# Changes to a minibinder against a Thermoanaerobacteraceae TPR-repeat-containing protein

Target, a TPR-repeat-containing protein from Thermoanaerobacteraceae (possibly a single domain): MKTGRLKAGLFCMCTLIFLTPGERVKKIRKMLKMKQRGLQSENITRGFLSMIESNRTTMSRETASIIAEKFNKRARELGIDLLI

Starting minibinder: SEVSLEELRILIRAFFMPAGVLSGEDEKILEEMIEKILEKLKNVKEVTPETLADVLEEDKELAKAFIRLYRKVRLYIFRRSEEEKEAAAKAKNQ

All structures and outcomes here were computed, and none was measured in a laboratory.

## Glu82Tyr

Changing the binder by Glu82Tyr had no net effect on predicted binding. Neither side chain held a steady contact with the target from this spot in binder helix 5, so the aromatic ring probably had little to work with. The starting design remained the parent sequence.

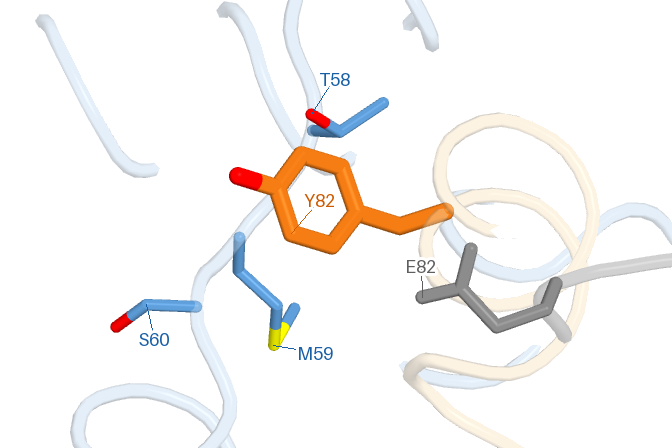
Glu82Tyr near target Thr58, Met59 and Ser60, with the old binder laid onto the new pose, the old side chain gray, the new one orange and target residues blue. Dashes in these pictures mark polar contacts in a single prediction; some don't hold up in repeat predictions, and the text doesn't count them.

## Phe15Gly/Thr48Gln/Leu52Phe/Ala53Ser

Carrying Phe15Gly/Thr48Gln/Leu52Phe/Ala53Ser, the binder was severely impaired in predicted binding. In the parent sequence, Phe15 lay against target Leu16, Ile17 and Arg24, Leu52 against target Cys14, and Ala53 against target Leu10 and Phe11, while Thr48 only grazed target Phe18. The variant could not be placed reliably, leaving its contacts unknown. Glycine removes the ring and destabilizes helices, making it a plausible but unproven culprit.

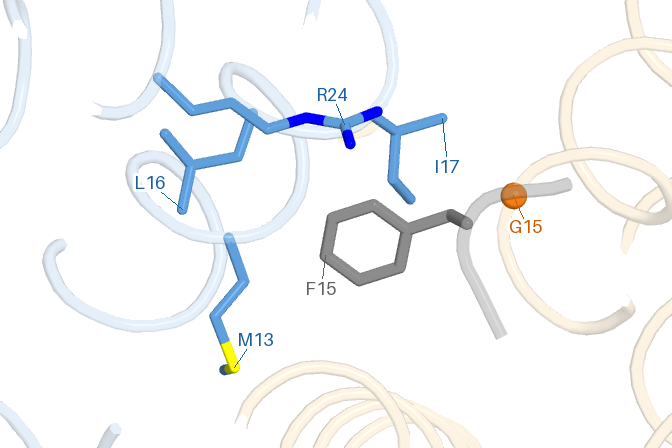
Phe15Gly beside target Met13, Leu16, Ile17 and Arg24, with the variant laid onto the earlier pose.

## Arg79Val

Arg79Val was expected to improve binding. The binder's Arg79, in the loop after helix 4, had placed its positive charge close to that of target Arg61. Valine kept the contact without the charge, and binder Tyr76 also settled against that arginine. Relief of repulsion was the likely benefit, and this variant became the parent sequence.

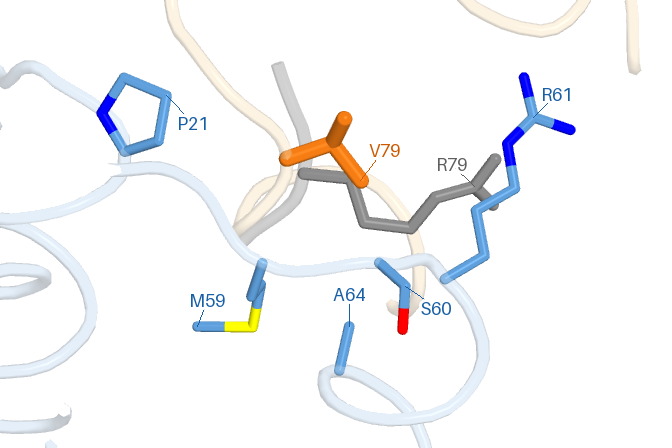
Arg79Val with target Pro21, Met59, Ser60, Arg61 and Ala64.

## Asp54Trp/Glu57His/Arg74Phe/Leu75Pro

With Asp54Trp/Glu57His/Arg74Phe/Leu75Pro, modelled binding got better. In binder helix 3, Trp54 gave up a salt bridge to target Lys7 and only brushed target Leu6, while position 57 moved from Lys7 to Leu6. In helix 4, Arg74 had touched target Leu83 and Ile84, hydrogen bonding to the latter's backbone. Phe74 instead met target Ile28 and Ala68, and Pro75 also rested on Ala68. New nonpolar packing may have outweighed the lost polar bonds, though no change was isolated. All four were carried forward.

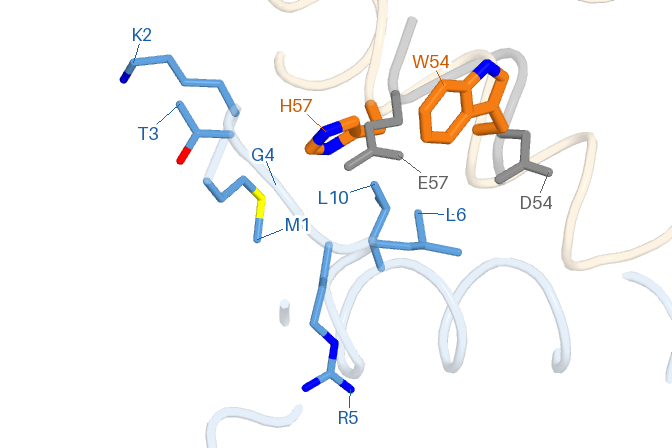
Glu57His and Asp54Trp near target Met1 through Leu6 and Leu10.

## Ile12Leu/Glu50Gln/Phe74Tyr/Pro75Phe

Predicted binding after Ile12Leu/Glu50Gln/Phe74Tyr/Pro75Phe was worse than that of the parent sequence. Binder positions 12 and 50 kept their partners, target Ile17 and Phe11. Tyr74 traded target Ile28 for Leu83, and the bulky Phe75 spread across target Ser65, Ala68 and Glu69. Losing the reach to Ile28 may have mattered, as may the packing that binder Val47 and Pro49 lost on target Phe18 and Phe11.

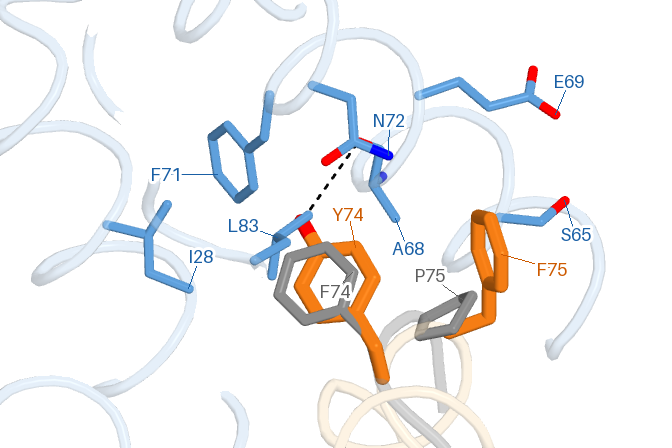
Phe74Tyr and Pro75Phe among target Ile28, Ser65, Ala68, Glu69, Phe71 and Leu83.

## Leu8Asp/Phe66Tyr/Pro75Val

The binder was changed by Leu8Asp/Phe66Tyr/Pro75Val, and a large predicted impairment followed. Leu8 had covered target Phe18, but Asp8 found no steady partner, and binder Val3 and Val47 also left that ring. Tyr66 kept target Met13 and Ile17 and added a hydrogen bond to the Met13 backbone. Val75 shifted from target Ala68 to Ala64 and Ser65. A charge in the nonpolar cover around Phe18 could well have cost more than the new bond returned.

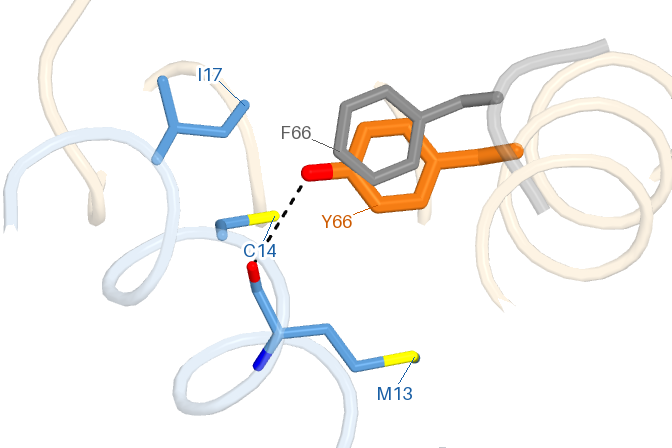
Phe66Tyr with target Met13, Cys14 and Ile17.

## Phe15Tyr/Pro49Ser/Phe78Val/Glu84Arg

The Phe15Tyr/Pro49Ser/Phe78Val/Glu84Arg variant was greatly impaired in computed binding. The binder's Phe78 had sat among target Arg24, Val25, Ile28, Met59, Ala68 and Phe71, of which valine reached only Val25. Ser49 lost target Phe11 and Thr15, and Arg84 replaced a salt bridge to target Arg24 with neighboring like charges. Tyr15 kept the old contacts. An underfilled pocket, thinner packing and repulsion could each have contributed.

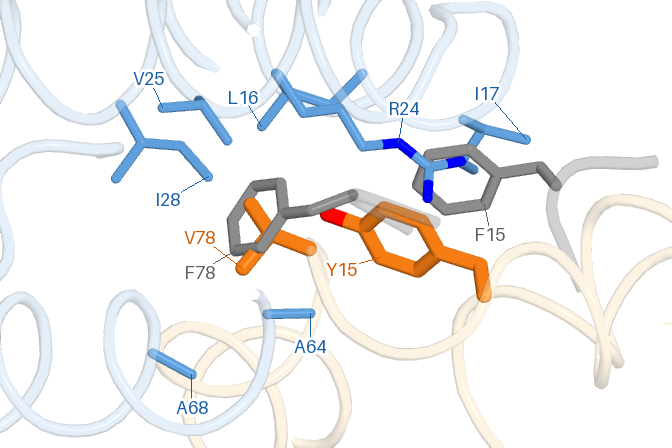
Phe78Val and Phe15Tyr with target Leu16, Ile17, Arg24, Val25, Ile28 and Ala68.

## Ala53Ser/Leu56Glu/Phe66Ile/Arg71Ser

Ala53Ser/Leu56Glu/Phe66Ile/Arg71Ser was expected to weaken binding sharply. Ala53 had fitted against target Leu6, Phe11 and Cys14, whereas serine only skimmed Cys14. Glu56 brought a carboxylate against target Leu10, Ile66 exchanged target Ile17 for Leu10, and Ser71 lost the arginine's contact with target Leu83. More polar side chains and the missing ring probably made a poor match for this greasy target helix.

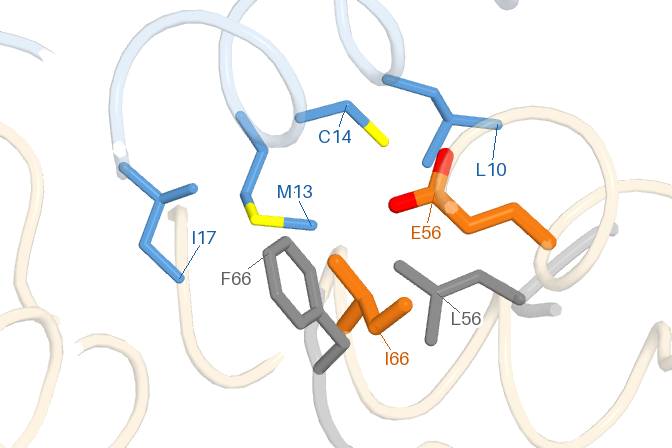
Phe66Ile and Leu56Glu with target Leu10, Met13, Cys14 and Ile17.

## Glu50Ser

With Glu50Ser, modelled binding stayed about where it was. The binder's glutamate had leaned on target Phe11, which the shorter serine hardly reached. That contact seemed dispensable, although small gains by binder Ala53 and His57 may have offset it. The parent sequence kept Glu50.

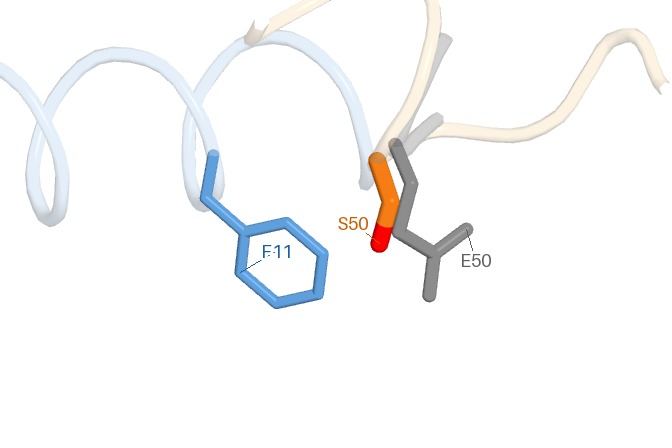
Glu50Ser beside target Phe11.

## Leu11Val/Pro49Lys/Lys60Leu/Tyr70Met

Predicted binding after Leu11Val/Pro49Lys/Lys60Leu/Tyr70Met fell below that of the parent sequence. At the start of binder helix 3, Lys49 retained target Thr15 and Phe18 but lost Phe11 and Cys14. Met70 held target Met13 without the tyrosine's reach to Leu16 and Leu83. Val11 and Leu60 made only glancing contacts. Reduced packing at positions 49 and 70 offered the likeliest explanation.

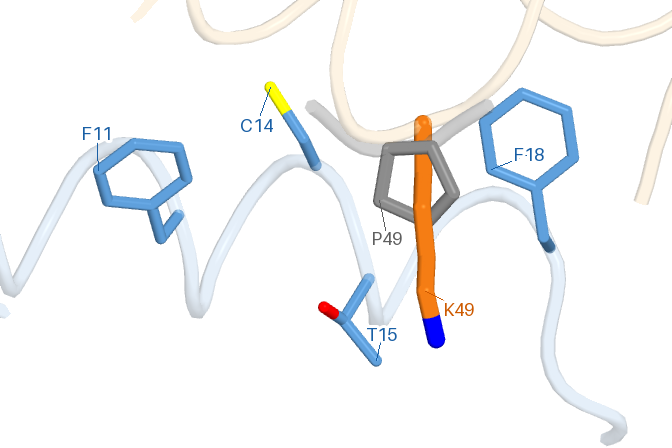
Pro49Lys with target Phe11, Cys14, Thr15 and Phe18.

## Gly20Arg/Phe74Leu/Phe78Tyr/Arg80Glu

Gly20Arg/Phe74Leu/Phe78Tyr/Arg80Glu brought a large loss of predicted binding. Leu74 left target Ile28 and Ala68 for Ile84, Glu80 still touched target Thr58 but lost the backbone hydrogen bond, and Arg20 had no steady partner. Tyr78 kept all the phenylalanine's neighbors and added target Ala64. Burying a hydroxyl in that mostly nonpolar pocket may have been costly, but this could not be separated from the other changes.

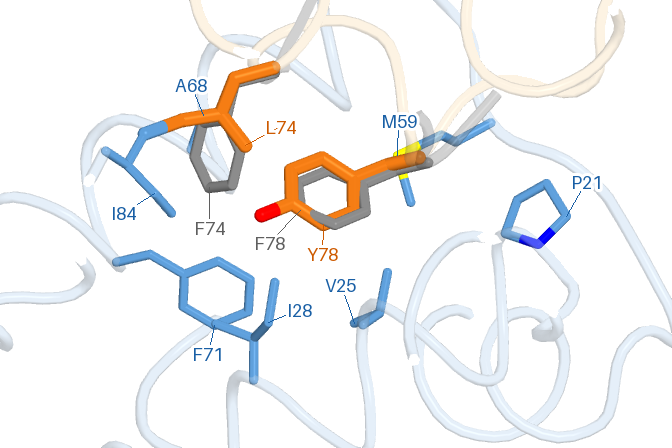
Phe78Tyr and Phe74Leu with target Val25, Ile28, Met59, Ala68, Phe71 and Ile84.

## Phe15Thr/Pro49Lys/Glu50Ile/Tyr76Leu

Carrying Phe15Thr/Pro49Lys/Glu50Ile/Tyr76Leu, the binder was impaired in computed binding. Thr15 kept target Ile17 and formed a hydrogen bond to target Arg24, but gave up the ring's packing on Leu16 and Arg24. Lys49 again missed target Cys14, while Ile50 and Leu76 stayed on target Phe11 and Arg61. The new hydrogen bond apparently did not make up for the lost packing.

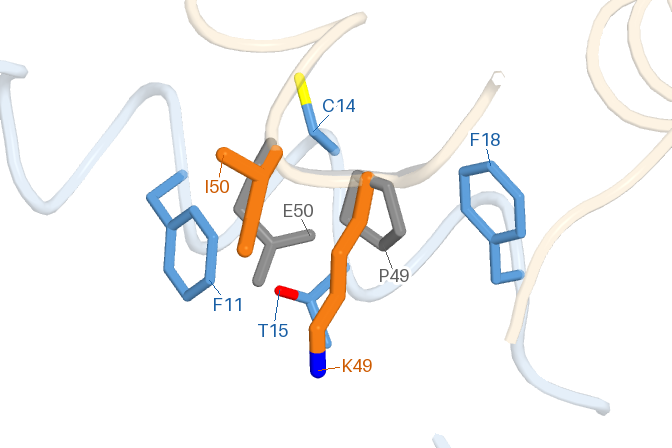
Pro49Lys and Glu50Ile with target Phe11, Cys14, Thr15 and Phe18.

## Ala53Pro/Leu56Asp/Phe66Val

Ala53Pro/Leu56Asp/Phe66Val was expected to weaken binding greatly. Pro53 lost the alanine's contacts with target Leu6, Phe11 and Cys14, and Asp56 came away from target Leu10. Val66, like isoleucine earlier, reached target Leu10 and Met13 but not Ile17. Proline and aspartate both suit the middle of a helix poorly, so binder helix 3 may have been distorted, even though Trp54 picked up contacts with target Leu10.

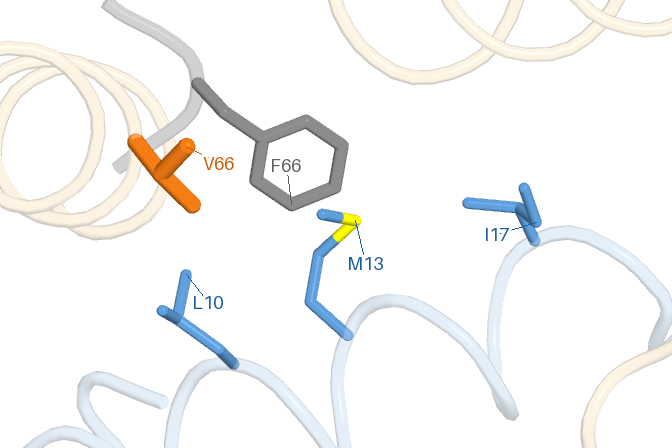
Phe66Val with target Leu10, Met13 and Ile17.

## Thr48Val/Leu56Phe/Glu84Leu

With Thr48Val/Leu56Phe/Glu84Leu, modelled binding got better. Leu56 had packed only against target Leu10, whereas Phe56 spanned Leu10, Met13 and Cys14, a nonpolar stretch well suited to a broad ring. Leu84 exchanged a contact with target Pro21 and a salt bridge to target Arg24 for packing on target Arg61. Val48, like threonine, only grazed target Phe18. Binder Ile67, Tyr70 and Arg71 also gained contacts with the target's terminal Leu83 and Ile84. The gain could not be assigned to one change, and all three entered the parent sequence.

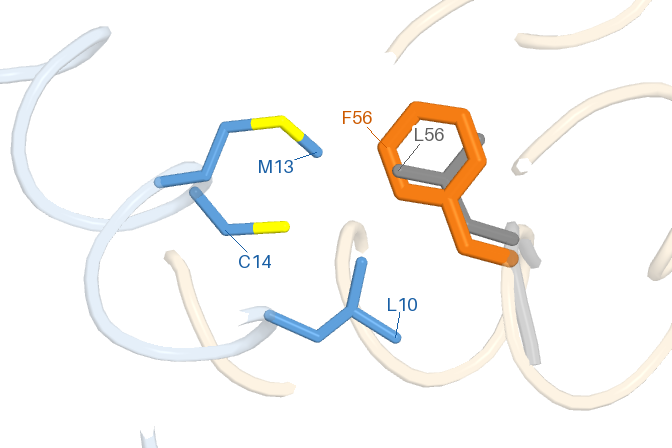
Leu56Phe with target Leu10, Met13 and Cys14.

## Leu11Lys/Phe74Arg/Glu83Leu

Predicted binding after Leu11Lys/Phe74Arg/Glu83Leu was weaker than that of the new parent sequence. Restoring the binder's Arg74 recovered its hydrogen bond to the backbone of target Ile84, but sacrificed target Ile28 and Ala68. Lys11 loosened the contact with target Phe18, and binder position 83 let go of target Thr58. The result was consistent with a preference for nonpolar packing at positions 11 and 74.

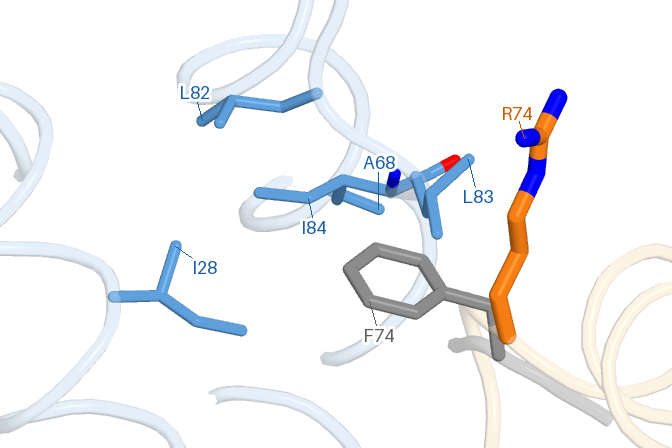
Phe74Arg with target Ile28, Ala68, Leu82, Leu83 and Ile84.

## Ile12Met/Tyr76Ile/Ile77Asp/Glu83Gln

Changing the binder by Ile12Met/Tyr76Ile/Ile77Asp/Glu83Gln caused a large predicted impairment. The pose shifted, and Asp77 lost both the packing and the backbone hydrogen bond that isoleucine had made with target Arg24. Ile76 moved from target Arg61 to Ala68, Gln83 left target Thr58, and Met12 remained marginal at target Ile17. The end of binder helix 4 may have helped set the docking position, and a negative charge there did not secure the target's arginine.

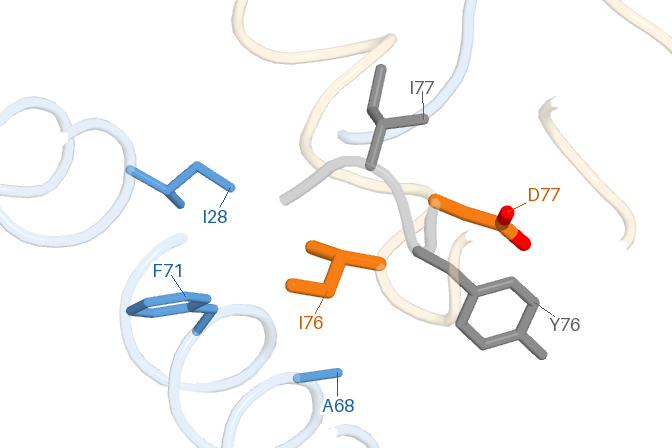
Ile77Asp and Tyr76Ile near target Ile28, Ala68 and Phe71, with the old binder laid onto the new pose.

## Pro49Trp

Pro49Trp alone left the binder far worse in computed binding. Tryptophan kept target Thr15 and Phe18 but traded Cys14 for Phe11, which binder Glu50 no longer touched. That modest reshuffling did not explain so large a loss. Since variants with serine and lysine here had also fared poorly, proline's compact shape and rigid backbone at the start of the helix may have been what counted.

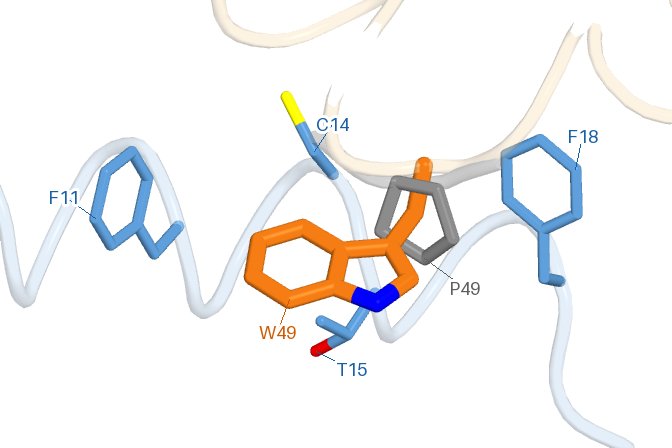
Pro49Trp with target Phe11, Cys14, Thr15 and Phe18.

## Pro18Tyr/Phe56Leu/Pro75Ile/Leu84Asp

Pro18Tyr/Phe56Leu/Pro75Ile/Leu84Asp was expected to weaken binding markedly. Returning to Leu56 surrendered target Met13 and Cys14, leaving only Leu10. Tyr18 and Asp84 both lost touch with target Arg61, while Ile75 kept target Ala68 and added Ser65. This supported a role for the binder's Phe56 ring, although removing two prolines could also have altered the backbone.

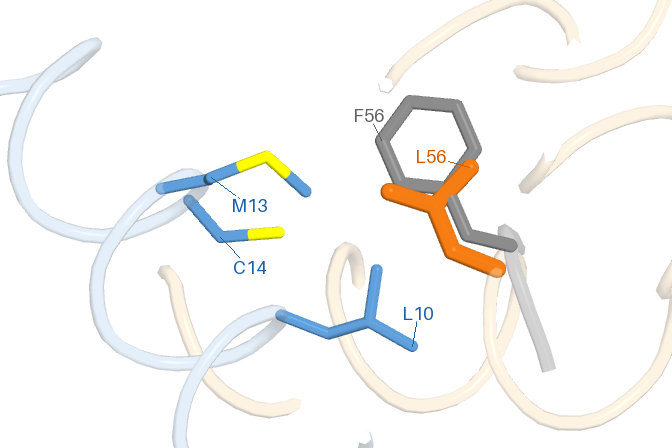
Phe56Leu with target Leu10, Met13 and Cys14.

## Leu52Lys

With Leu52Lys, modelled binding got much worse. The binder's leucine had packed against target Cys14 and Phe18, and lysine kept only Phe18. Nearby, binder Pro49 lost target Thr15 and Phe18, and Glu50 lost target Phe11. A long, charged side chain probably disrupted this closely fitted nonpolar patch.

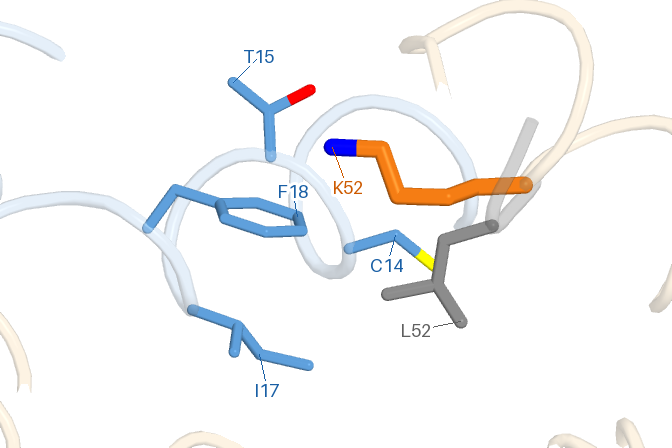
Leu52Lys with target Cys14, Thr15, Ile17 and Phe18.

## The resulting design and the target's preferences

The best design combined Arg79Val, Asp54Trp/Glu57His/Arg74Phe/Leu75Pro and Thr48Val/Leu56Phe/Glu84Leu. It was predicted to bind far better than the starting design, with a confidently modelled interface.

Final sequence: SEVSLEELRILIRAFFMPAGVLSGEDEKILEEMIEKILEKLKNVKEVVPETLAWVFHEDKELAKAFIRLYRKVFPYIFVRSEELKEAAAKAKNQ

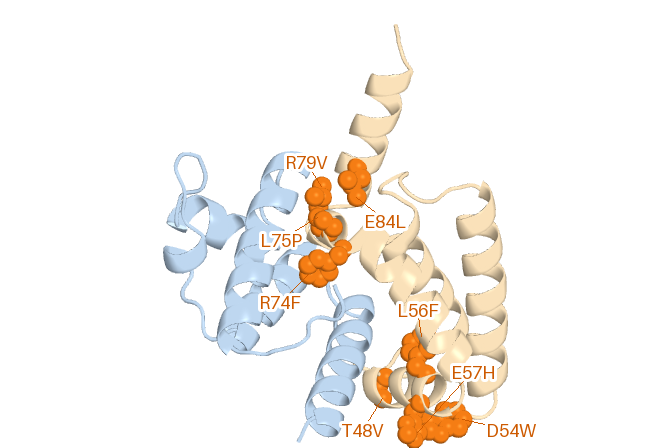
The final complex, with the target pale blue, the binder pale orange and side chains that differ from the start shown as orange spheres.

The predictions favored close nonpolar coverage of the target helix from Leu10 to Phe18. On the binder, that meant phenylalanines at 15, 56 and 66, Tyr70, leucines at 8, 11 and 52, and a compact Pro49. Single changes supported Pro49 and Leu52 directly, while the other preferences were inferred from combined changes.

At the pocket around target Val25, Ile28, Met59, Ala68 and Phe71, the predictions favored binder Phe78 with Phe74 beside it. Binder Pro75 rested on target Ala68, and Ile77 held target Arg24 through packing and a backbone hydrogen bond. Near target Arg61, uncharged valine at binder position 79 outperformed arginine. Binder positions 50 and 82 tolerated the single changes tried.

The predictions disfavored charges on the nonpolar contact faces, positive side chains next to target Arg24 or Arg61, smaller or hydroxylated replacements for the key phenylalanines, and bulk at binder position 49. Variants that gained a hydrogen bond while giving up nonpolar packing were generally predicted to bind less well.